# Mutational analysis of a minibinder designed against FliW

The target is the flagellar assembly factor FliW from Halanaerobiales.

Target sequence: MLVETSNFGKIEIKKEKMIDFIEPILGFEKYKRFTIIDNLEDDIFYWLQSLDRPDLSFIMINPLAFVDKYNLSIPLKFQQRLKLEEDSEVVFYTIVVIDQTTGDIRTNLKAPVIINTDNNKAVQLVLDEEYPTRFYLFKADPVVEGTG

Starting binder sequence: NLKFKAKNKLNSDISVSEIQEALKKVFKKFAEKKKKDPDADLTAIFKELLKEFKKILKKILAKQ

Folding the sequences together gives this model.
């Protein structure tokens, strides 16, 4: 299928590469059909491009690039809706946000995008685990103050 | 709970510190470009610099 994109022009996407969100991404309720554009091929950054709105895309990052452990639990209801089974394979990425005012670059470790790679069904899931919603990748001011 | 296999790729020869070193170089350039053009689309700048991230990472891996 031919897809209009603001960043890549017209691209041809195979139907098998379509990612169907079982629920919309937070704040983007009208858009459930996406594809991943992996032009960088670095295994760190991914582009999540809407199939329905050419100017809607998200930069996603592999959270394992920043944390040694990223433990997540998928509630049973979402496991069933994603059709996850014992041998299912998933990927998880977190959305990168660039603050246009400050220039801060952050990612939401509490709400990964989870994709069942067998059927390309996806959801952005708010985790029960204690992860920050604002994990700064770059901060215009010094970031260092982790208080114990 | 159902156990499933995480398929997230991360080259086993790349450490987290090497990834962060590459990103630090990208973020330094991002800060420089933001300073030179305060009205610029910061998302567009970052997207451009991500192309450099792959090159920087390859150089780090080739030296180690």
């Amino acid at each position: 299928m031919l897809v209009e994109t603001s960043n890549f022009g017209k691209i041809e996407i195979k139907k098998e590469k379509m990612i169907d969100f079982i629920e919309p991404i937070l704040g983007f309720e009208k858009y459930k059909r996406f594809t991943i554009i992996d032009n960088l091929e670095d295994d760190i950054f991914y582009w999540l491009q809407s199939l329905d709105r050419p100017d809607l895309s998200f930069i996603m990052i592999n959270p394992l690039a920043f944390v040694d452990k990223y433990n997540l639990s998928i509630p049973l209801k979402f496991q069933q809706r994603l059709k996850l089974e014992e041998d299912s394979e998933v990927v998880f990425y977190t959305i990168v946000v660039i603050d246009q005012t400050t220039g801060d670059i952050r990612t939401n470790l509490k709400a990964p995008v989870i994709i069942n790679t067998d059927n390309n069904k996806a959801v952005q899931l708010v985790l029960d685990e204690e992860y920050p919603t604002r994990f700064y990748l770059f901060k215009a001011d010094p970031v260092v103050e982790g208080t114990g | 709970n159902l156990k499933f296999k995480a398929k997230n790729k991360l080259n086993s020869d790349i450490s987290v510190s090497e990834i962060q070193e590459a990103l630090k170089k990208v973020f330094k350039k991002f800060a420089e470009k933001k300073k030179k053009d305060p009205d610029a689309d910061l998302t567009a700048i970052f997207k451009e610099l991500l192309k450099e991230f792959k090159k920087i990472l390859k150089k780090i891996l080739a030296k180690q």

All structures and effects described here are computational predictions for the binding interface, not measurements.

## 1. L23->D, F46->L, K54->W

If L23->D, F46->L and K54->W are made in the starting binder, the first parent, binding is likely to be far poorer. No reliable pose emerges. In the parent, L23 rests on target F45 and F66, F46 on target F45, I59, I98 and I105, and K54 pairs with target E41. Burying a charge and shrinking an aromatic anchor could both be costly, but the mutations are not separated.

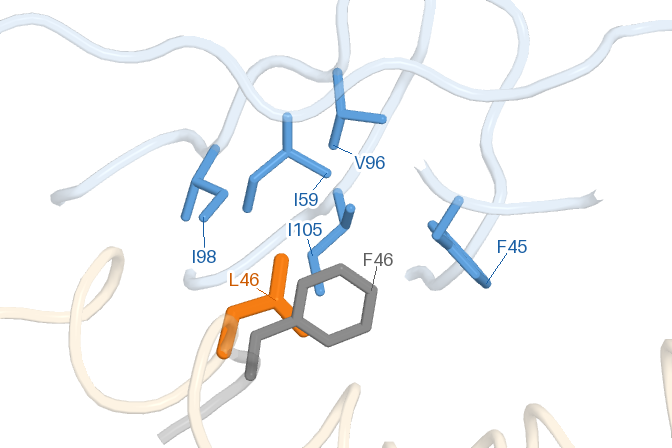
F46->L near target F45, I59, I98 and I105, with the old side chain gray, the new one orange and target residues blue. Here and below, any dashes link polar atoms that lie close in one sampled model; the text goes by what most predictions agree on, which may be fewer bonds.

## 2. T43->S

Predicted binding for the T43->S variant is on a par with the parent. T43, in helix 2, hydrogen-bonds to target Q100, which serine only grazes. The backbone of binder A40 bonds to Q100 instead, perhaps compensating.

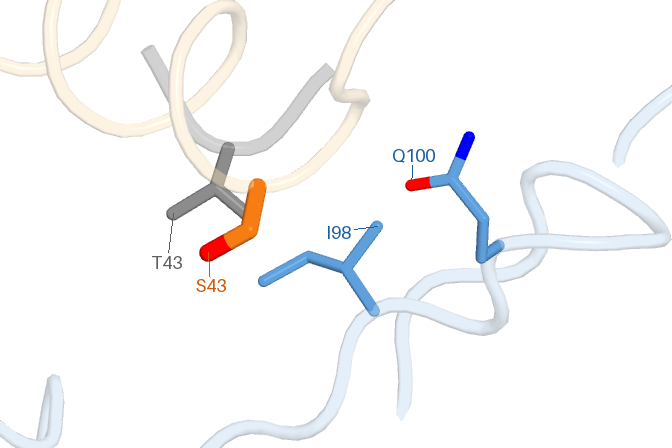
T43->S beside target I98 and Q100.

## 3. K5->S, T43->I, L49->A

Modelled binding under K5->S, T43->I and L49->A is preserved. The binder's N-terminal loop gives up backbone pairing between K5 and target S88 and V90, but pairs with target Y70 and L72, while S5 bonds to target N71. The new bonds may offset the old. I43 cannot keep the side-chain bond to target Q100, and position 49 has no lasting contact either way.

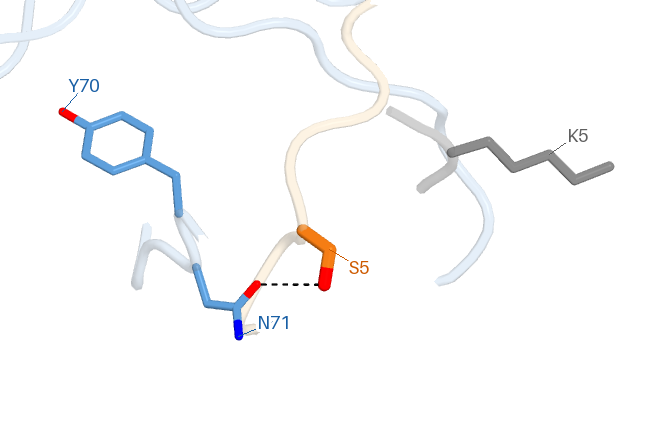
K5->S near target Y70 and N71, with the old binder superposed on the new pose.

## 4. L2->K

L2->K appears inconsequential for predicted binding. L2 lies against target E85 and E86, whereas lysine only brushes target I74 and Q79 and forms no salt bridge. Packing at this tip of the binder seems to contribute little.

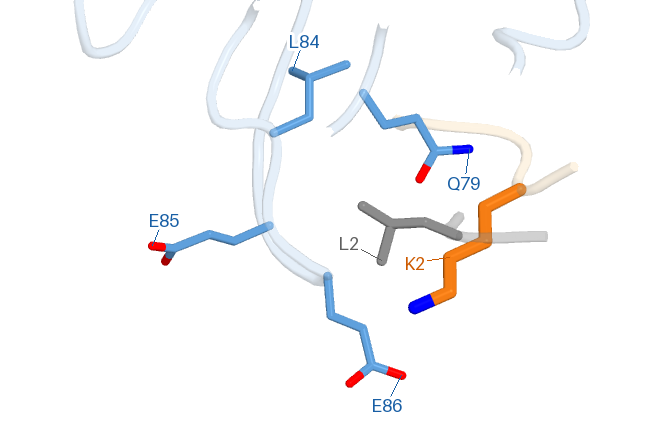
L2->K with target Q79, L84, E85 and E86.

## 5. K47->M

The computed effect of K47->M on binding is positive. In helix 2, K47 lies against target W47 and I59; methionine keeps the tryptophan contact and reaches target N7 and F8. A flexible, uncharged chain probably suits this largely hydrophobic patch better than lysine does. Binder Q20 also gains a bond to the backbone of target A65. This variant becomes the parent.

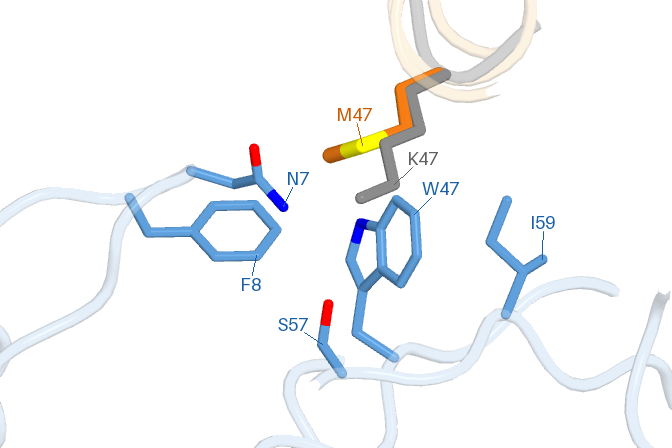
K47->M among target N7, F8, W47 and I59.

## 6. K9->Y, K34->R, L50->Q

The affinity of the K9->Y, K34->R, L50->Q variant is estimated to be lower than the parent's. Y9 retains the backbone bond to target N62, and R34 trades packing on target G103 for a bond to the target Q100 backbone. Q50 bonds to target W47 but puts a polar amide where leucine covered target L40 and F45. That mismatch may contribute, as may binder F30 losing target G103 and F138.

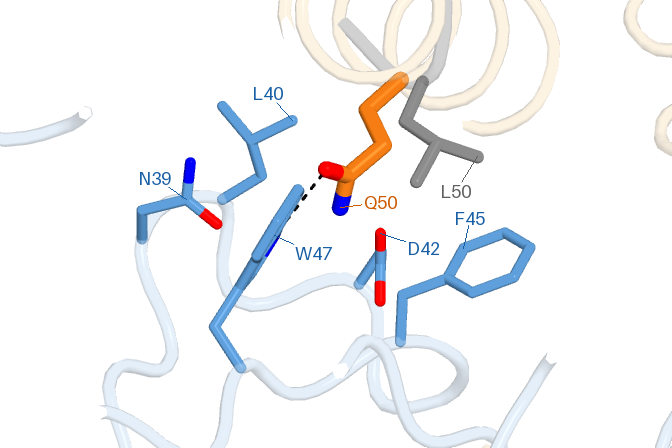
L50->Q near target L40, F45 and W47.

## 7. K34->R, L42->M, K54->R

With K34->R, L42->M and K54->R, binding is likely to be comparable to the parent's. R34, in helix 1, adds bonds to the backbone of target T101 and T102. M42 still touches target Q100 but loses the backbone bond to it, and R54 reproduces the lysine's contacts with target L40. Gains and losses may cancel.

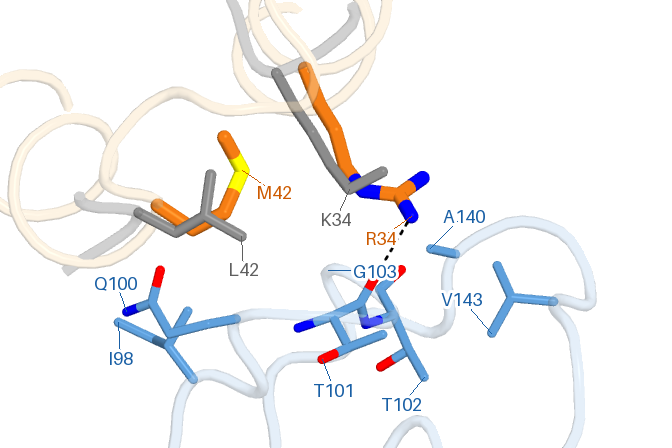
K34->R and L42->M near target Q100, T101, T102 and G103.

## 8. L2->A, L10->I, K34->R

Modelled binding for the L2->A, L10->I, K34->R variant matches that of the parent. A2 gives up packing on target L84, E85 and E86, while loop residue I10 extends from target L64 to I44 and A65. R34 again bonds to the backbone of target T101 and T102, with no net benefit.

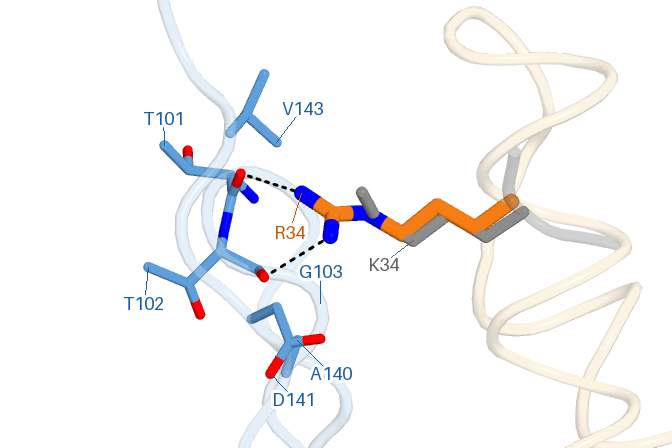
K34->R beside target T101, T102 and G103.

## 9. K5->H, L42->F, L50->N

Predicted binding under K5->H, L42->F and L50->N is severely impaired. H5 loses the backbone pairing with target S88 and V90, and F42 scarcely reaches target Q100. N50 bonds to the backbone of target I44 and F45 but leaves target L40. Polar bonds may be a poor substitute for leucine's packing, although contacts loosen at several sites together.

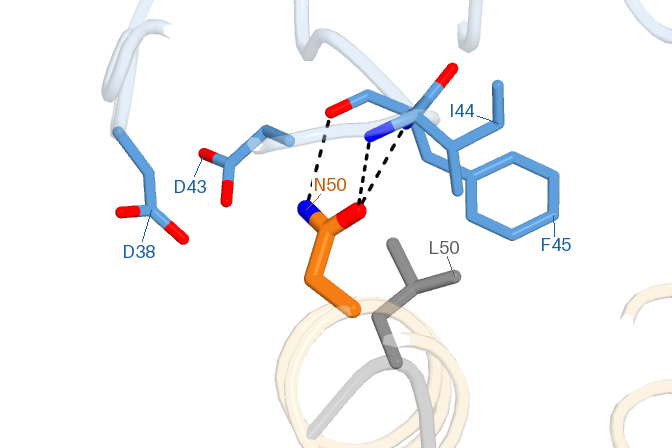
L50->N near target D43, I44 and F45, with the old binder superposed on the new pose.

## 10. T43->N

T43->N seems to make no difference to modelled binding. Threonine packs on target I98 and bonds to target Q100, while asparagine makes only glancing contact with either. As with serine and isoleucine, the bond appears dispensable.

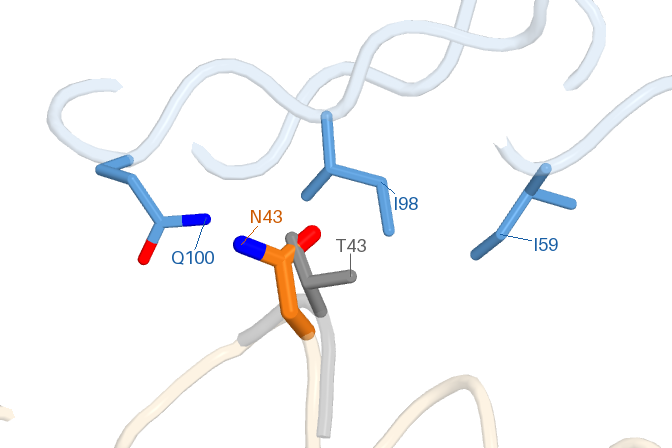
T43->N with target I59, I98 and Q100.

## 11. F53->Y

The predicted effect of F53->Y on binding is negative. F53, in helix 2, sits on target I44 and F45; tyrosine keeps F45 but exchanges I44 for target D42. Its hydroxyl gains no hydrogen bond and may displace the ring. Farther away, binder F30, K34 and L42 also lose contacts.

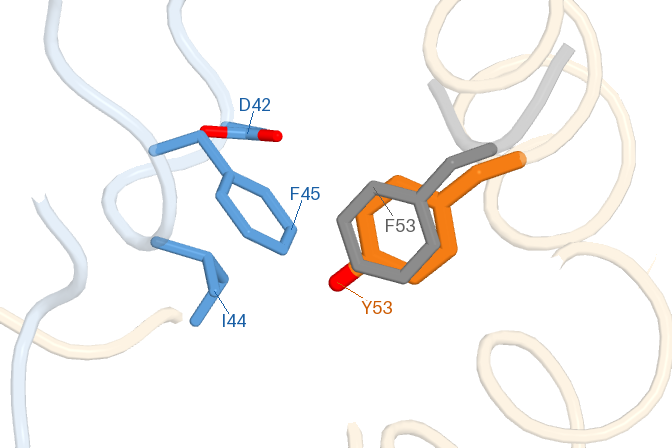
F53->Y against target D42, I44 and F45.

## 12. N8->H

The N8->H variant's estimated affinity falls below the parent's. Loop residue N8 hydrogen-bonds to target N62 and the target F92 backbone while packing on target V91 and F92. Histidine touches target L64 instead, and binder K5 and K9 lose backbone bonds. The compact amide apparently holds the loop in a way that the ring cannot.

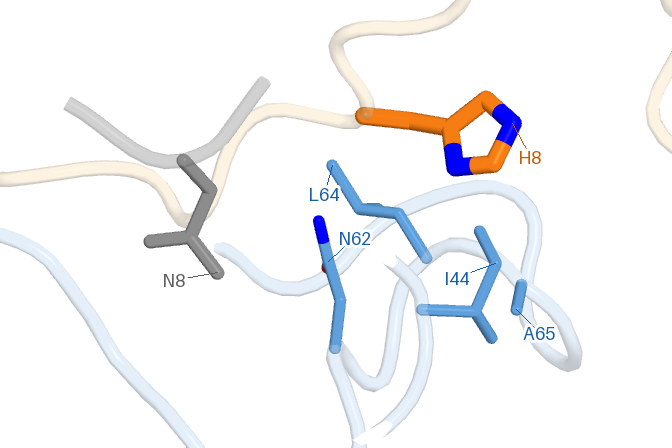
N8->H near target N62 and L64, with the old binder superposed on the new pose.

## 13. L2->K, V16->R, F30->Y

If L2->K, V16->R and F30->Y are introduced, binding is expected to stay about the same. In helix 1, V16 hardly reaches the target, whereas R16 forms a salt bridge with target D68 and bonds to the target L64 backbone. Y30 keeps its ring packing and bonds to the target G103 backbone. K2 loses packing on target L84 to E86. The contacts do not explain why the added bonds bring no gain.

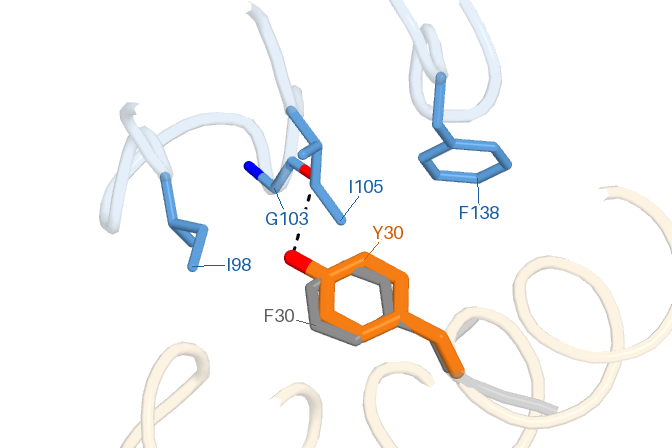
F30->Y with target G103, I105 and F138.

## 14. N8->Y

For the N8->Y variant, the prediction is a loss of binding relative to the parent. Tyrosine touches target V91 but lacks asparagine's bonds to target N62 and F92, and binder K7 loses its salt bridge with target E89. Like histidine, it seems too bulky to reproduce the amide's geometry.

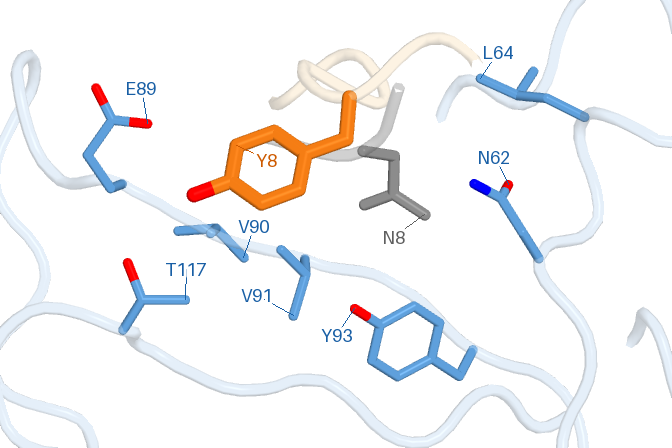
N8->Y near target N62, E89, V90 and V91.

## 15. K5->S, A40->S, F53->Q

Computed binding under K5->S, A40->S and F53->Q is greatly weakened. S5 and binder K7 lose their backbone pairing with target V90, and S40, like alanine, only skims target Q100. Q53 abandons target I44 and F45. Because K5->S is tolerated in variant 3, losing the phenyl ring is a plausible cause, though it is not isolated.

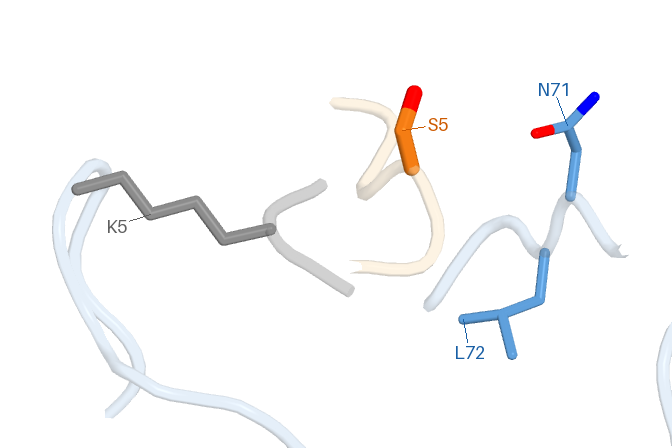
K5->S near target N71 and L72, with the old binder superposed on the new pose.

## 16. L42->I

L42->I appears unfavorable to predicted binding. Isoleucine touches target I98 and Q100, but the backbone bond to Q100 disappears and binder T43 loses I98. Methionine drops the same bond in variant 7 without a net penalty, so the cause may instead be β-branching, which helices accommodate less readily.

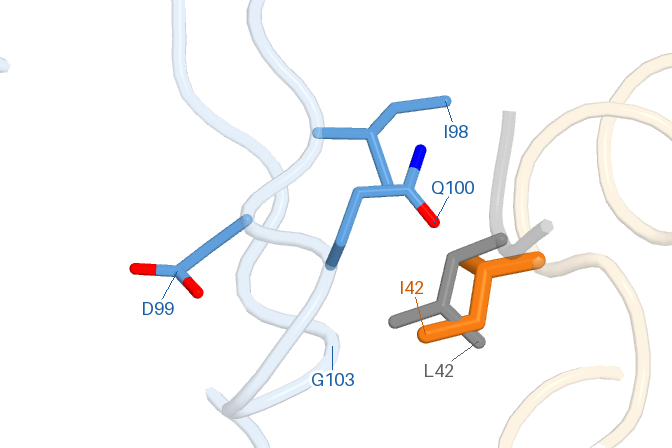
L42->I beside target I98 and Q100.

## 17. K34->N, F46->E, L50->A

The modelled effect of K34->N, F46->E and L50->A on binding is strongly negative. N34 leaves target G103, and A50 still meets target L40 and F45 but offers less surface. E46 loses target F45 and I105 and places a carboxylate among target W47, I59 and I98. Burying that charge is probably costly, although the other mutations may contribute.

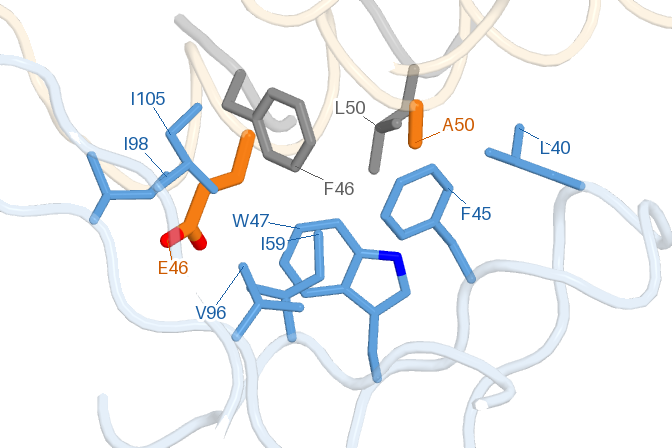
F46->E and L50->A among target L40, F45, W47, I59, I98 and I105.

## 18. V16->R, F30->Y, K54->R

The affinity of the V16->R, F30->Y, K54->R variant is estimated to exceed the parent's. R16, much longer than valine, again reaches target D68 and the L64 backbone. Y30 bonds to the target G103 backbone while keeping phenylalanine's packing on target I105 and F138, and R54 preserves the contacts with target L40. The new polar bonds plausibly help, but they also form in variant 13, which has K2 and K54, so no single mutation can be credited. This variant becomes the parent.

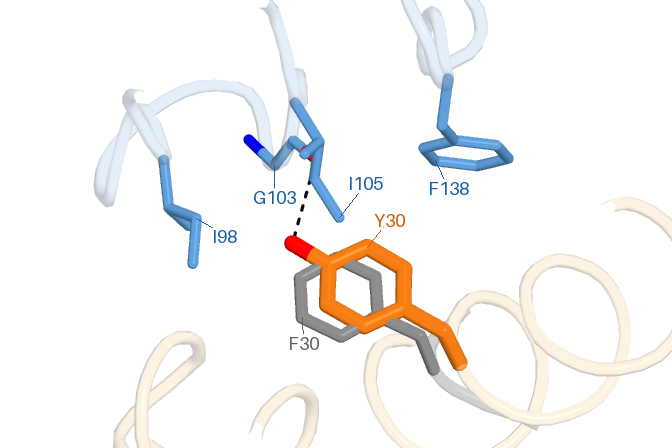
F30->Y near target I98, G103, I105 and F138.

## 19. K58->R

If K58->R is made, binding is likely to be unchanged. Neither side chain at this helix 2 position keeps contact with the target, and the charge is conserved. The parent is retained.

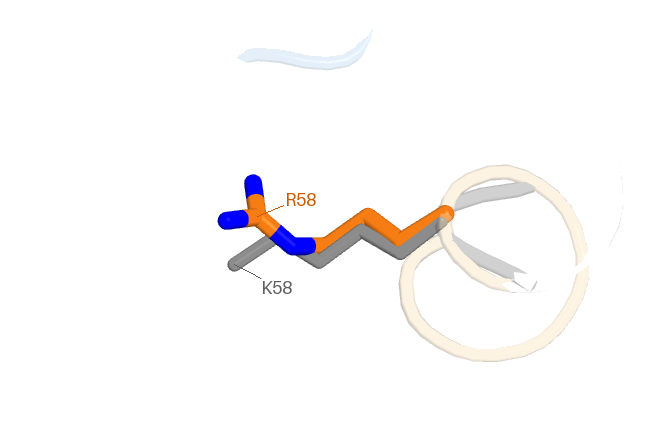
K58->R, with no target residue close enough to be drawn.

## Final design and preferences of the target

Variant 18 is the best design, carrying V16->R, F30->Y, K47->M and K54->R. Its interface is confidently modelled, and its predicted binding is far better than that of the starting binder.

Final binder sequence: NLKFKAKNKLNSDISRSEIQEALKKVFKKYAEKKKKDPDADLTAIFMELLKEFRKILKKILAKQ

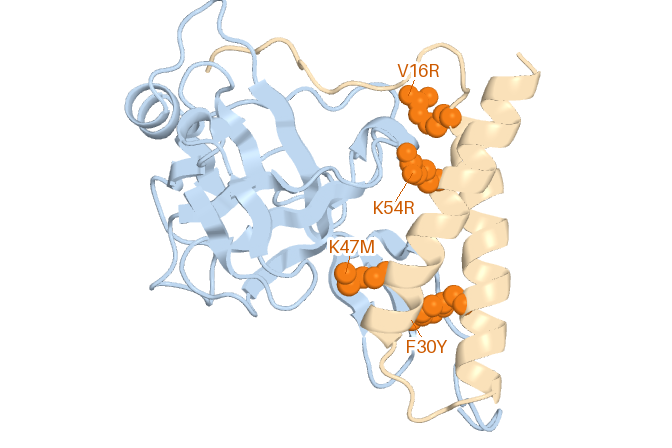
The final complex, with the target pale blue, the binder pale orange and side chains that differ from the start as orange spheres.

The predictions favor a hydrophobic helical face, formed by binder L23, F27, F46, L50 and F53, over the target surface that includes I44, F45, I59, F66, I98, I105 and F138. Of these binder residues, only F53 is tested alone, and F27 is never varied. Methionine is preferred to lysine at binder position 47, beside target W47, and leucine to isoleucine at 42. In the N-terminal loop, the small amide of N8 is favored for bonding to target N62 and F92.

Around this core, the predictions favor R16 reaching target D68, Y30 bonding to target G103 and R54 against target L40, though only as a set. Binder positions 2, 43 and 58 tolerate the substitutions tried. They argue against rings at binder position 8, an added hydroxyl at 53 and, on the weaker evidence of combined mutations, charged, polar or smaller side chains at 23, 46, 50 and 53.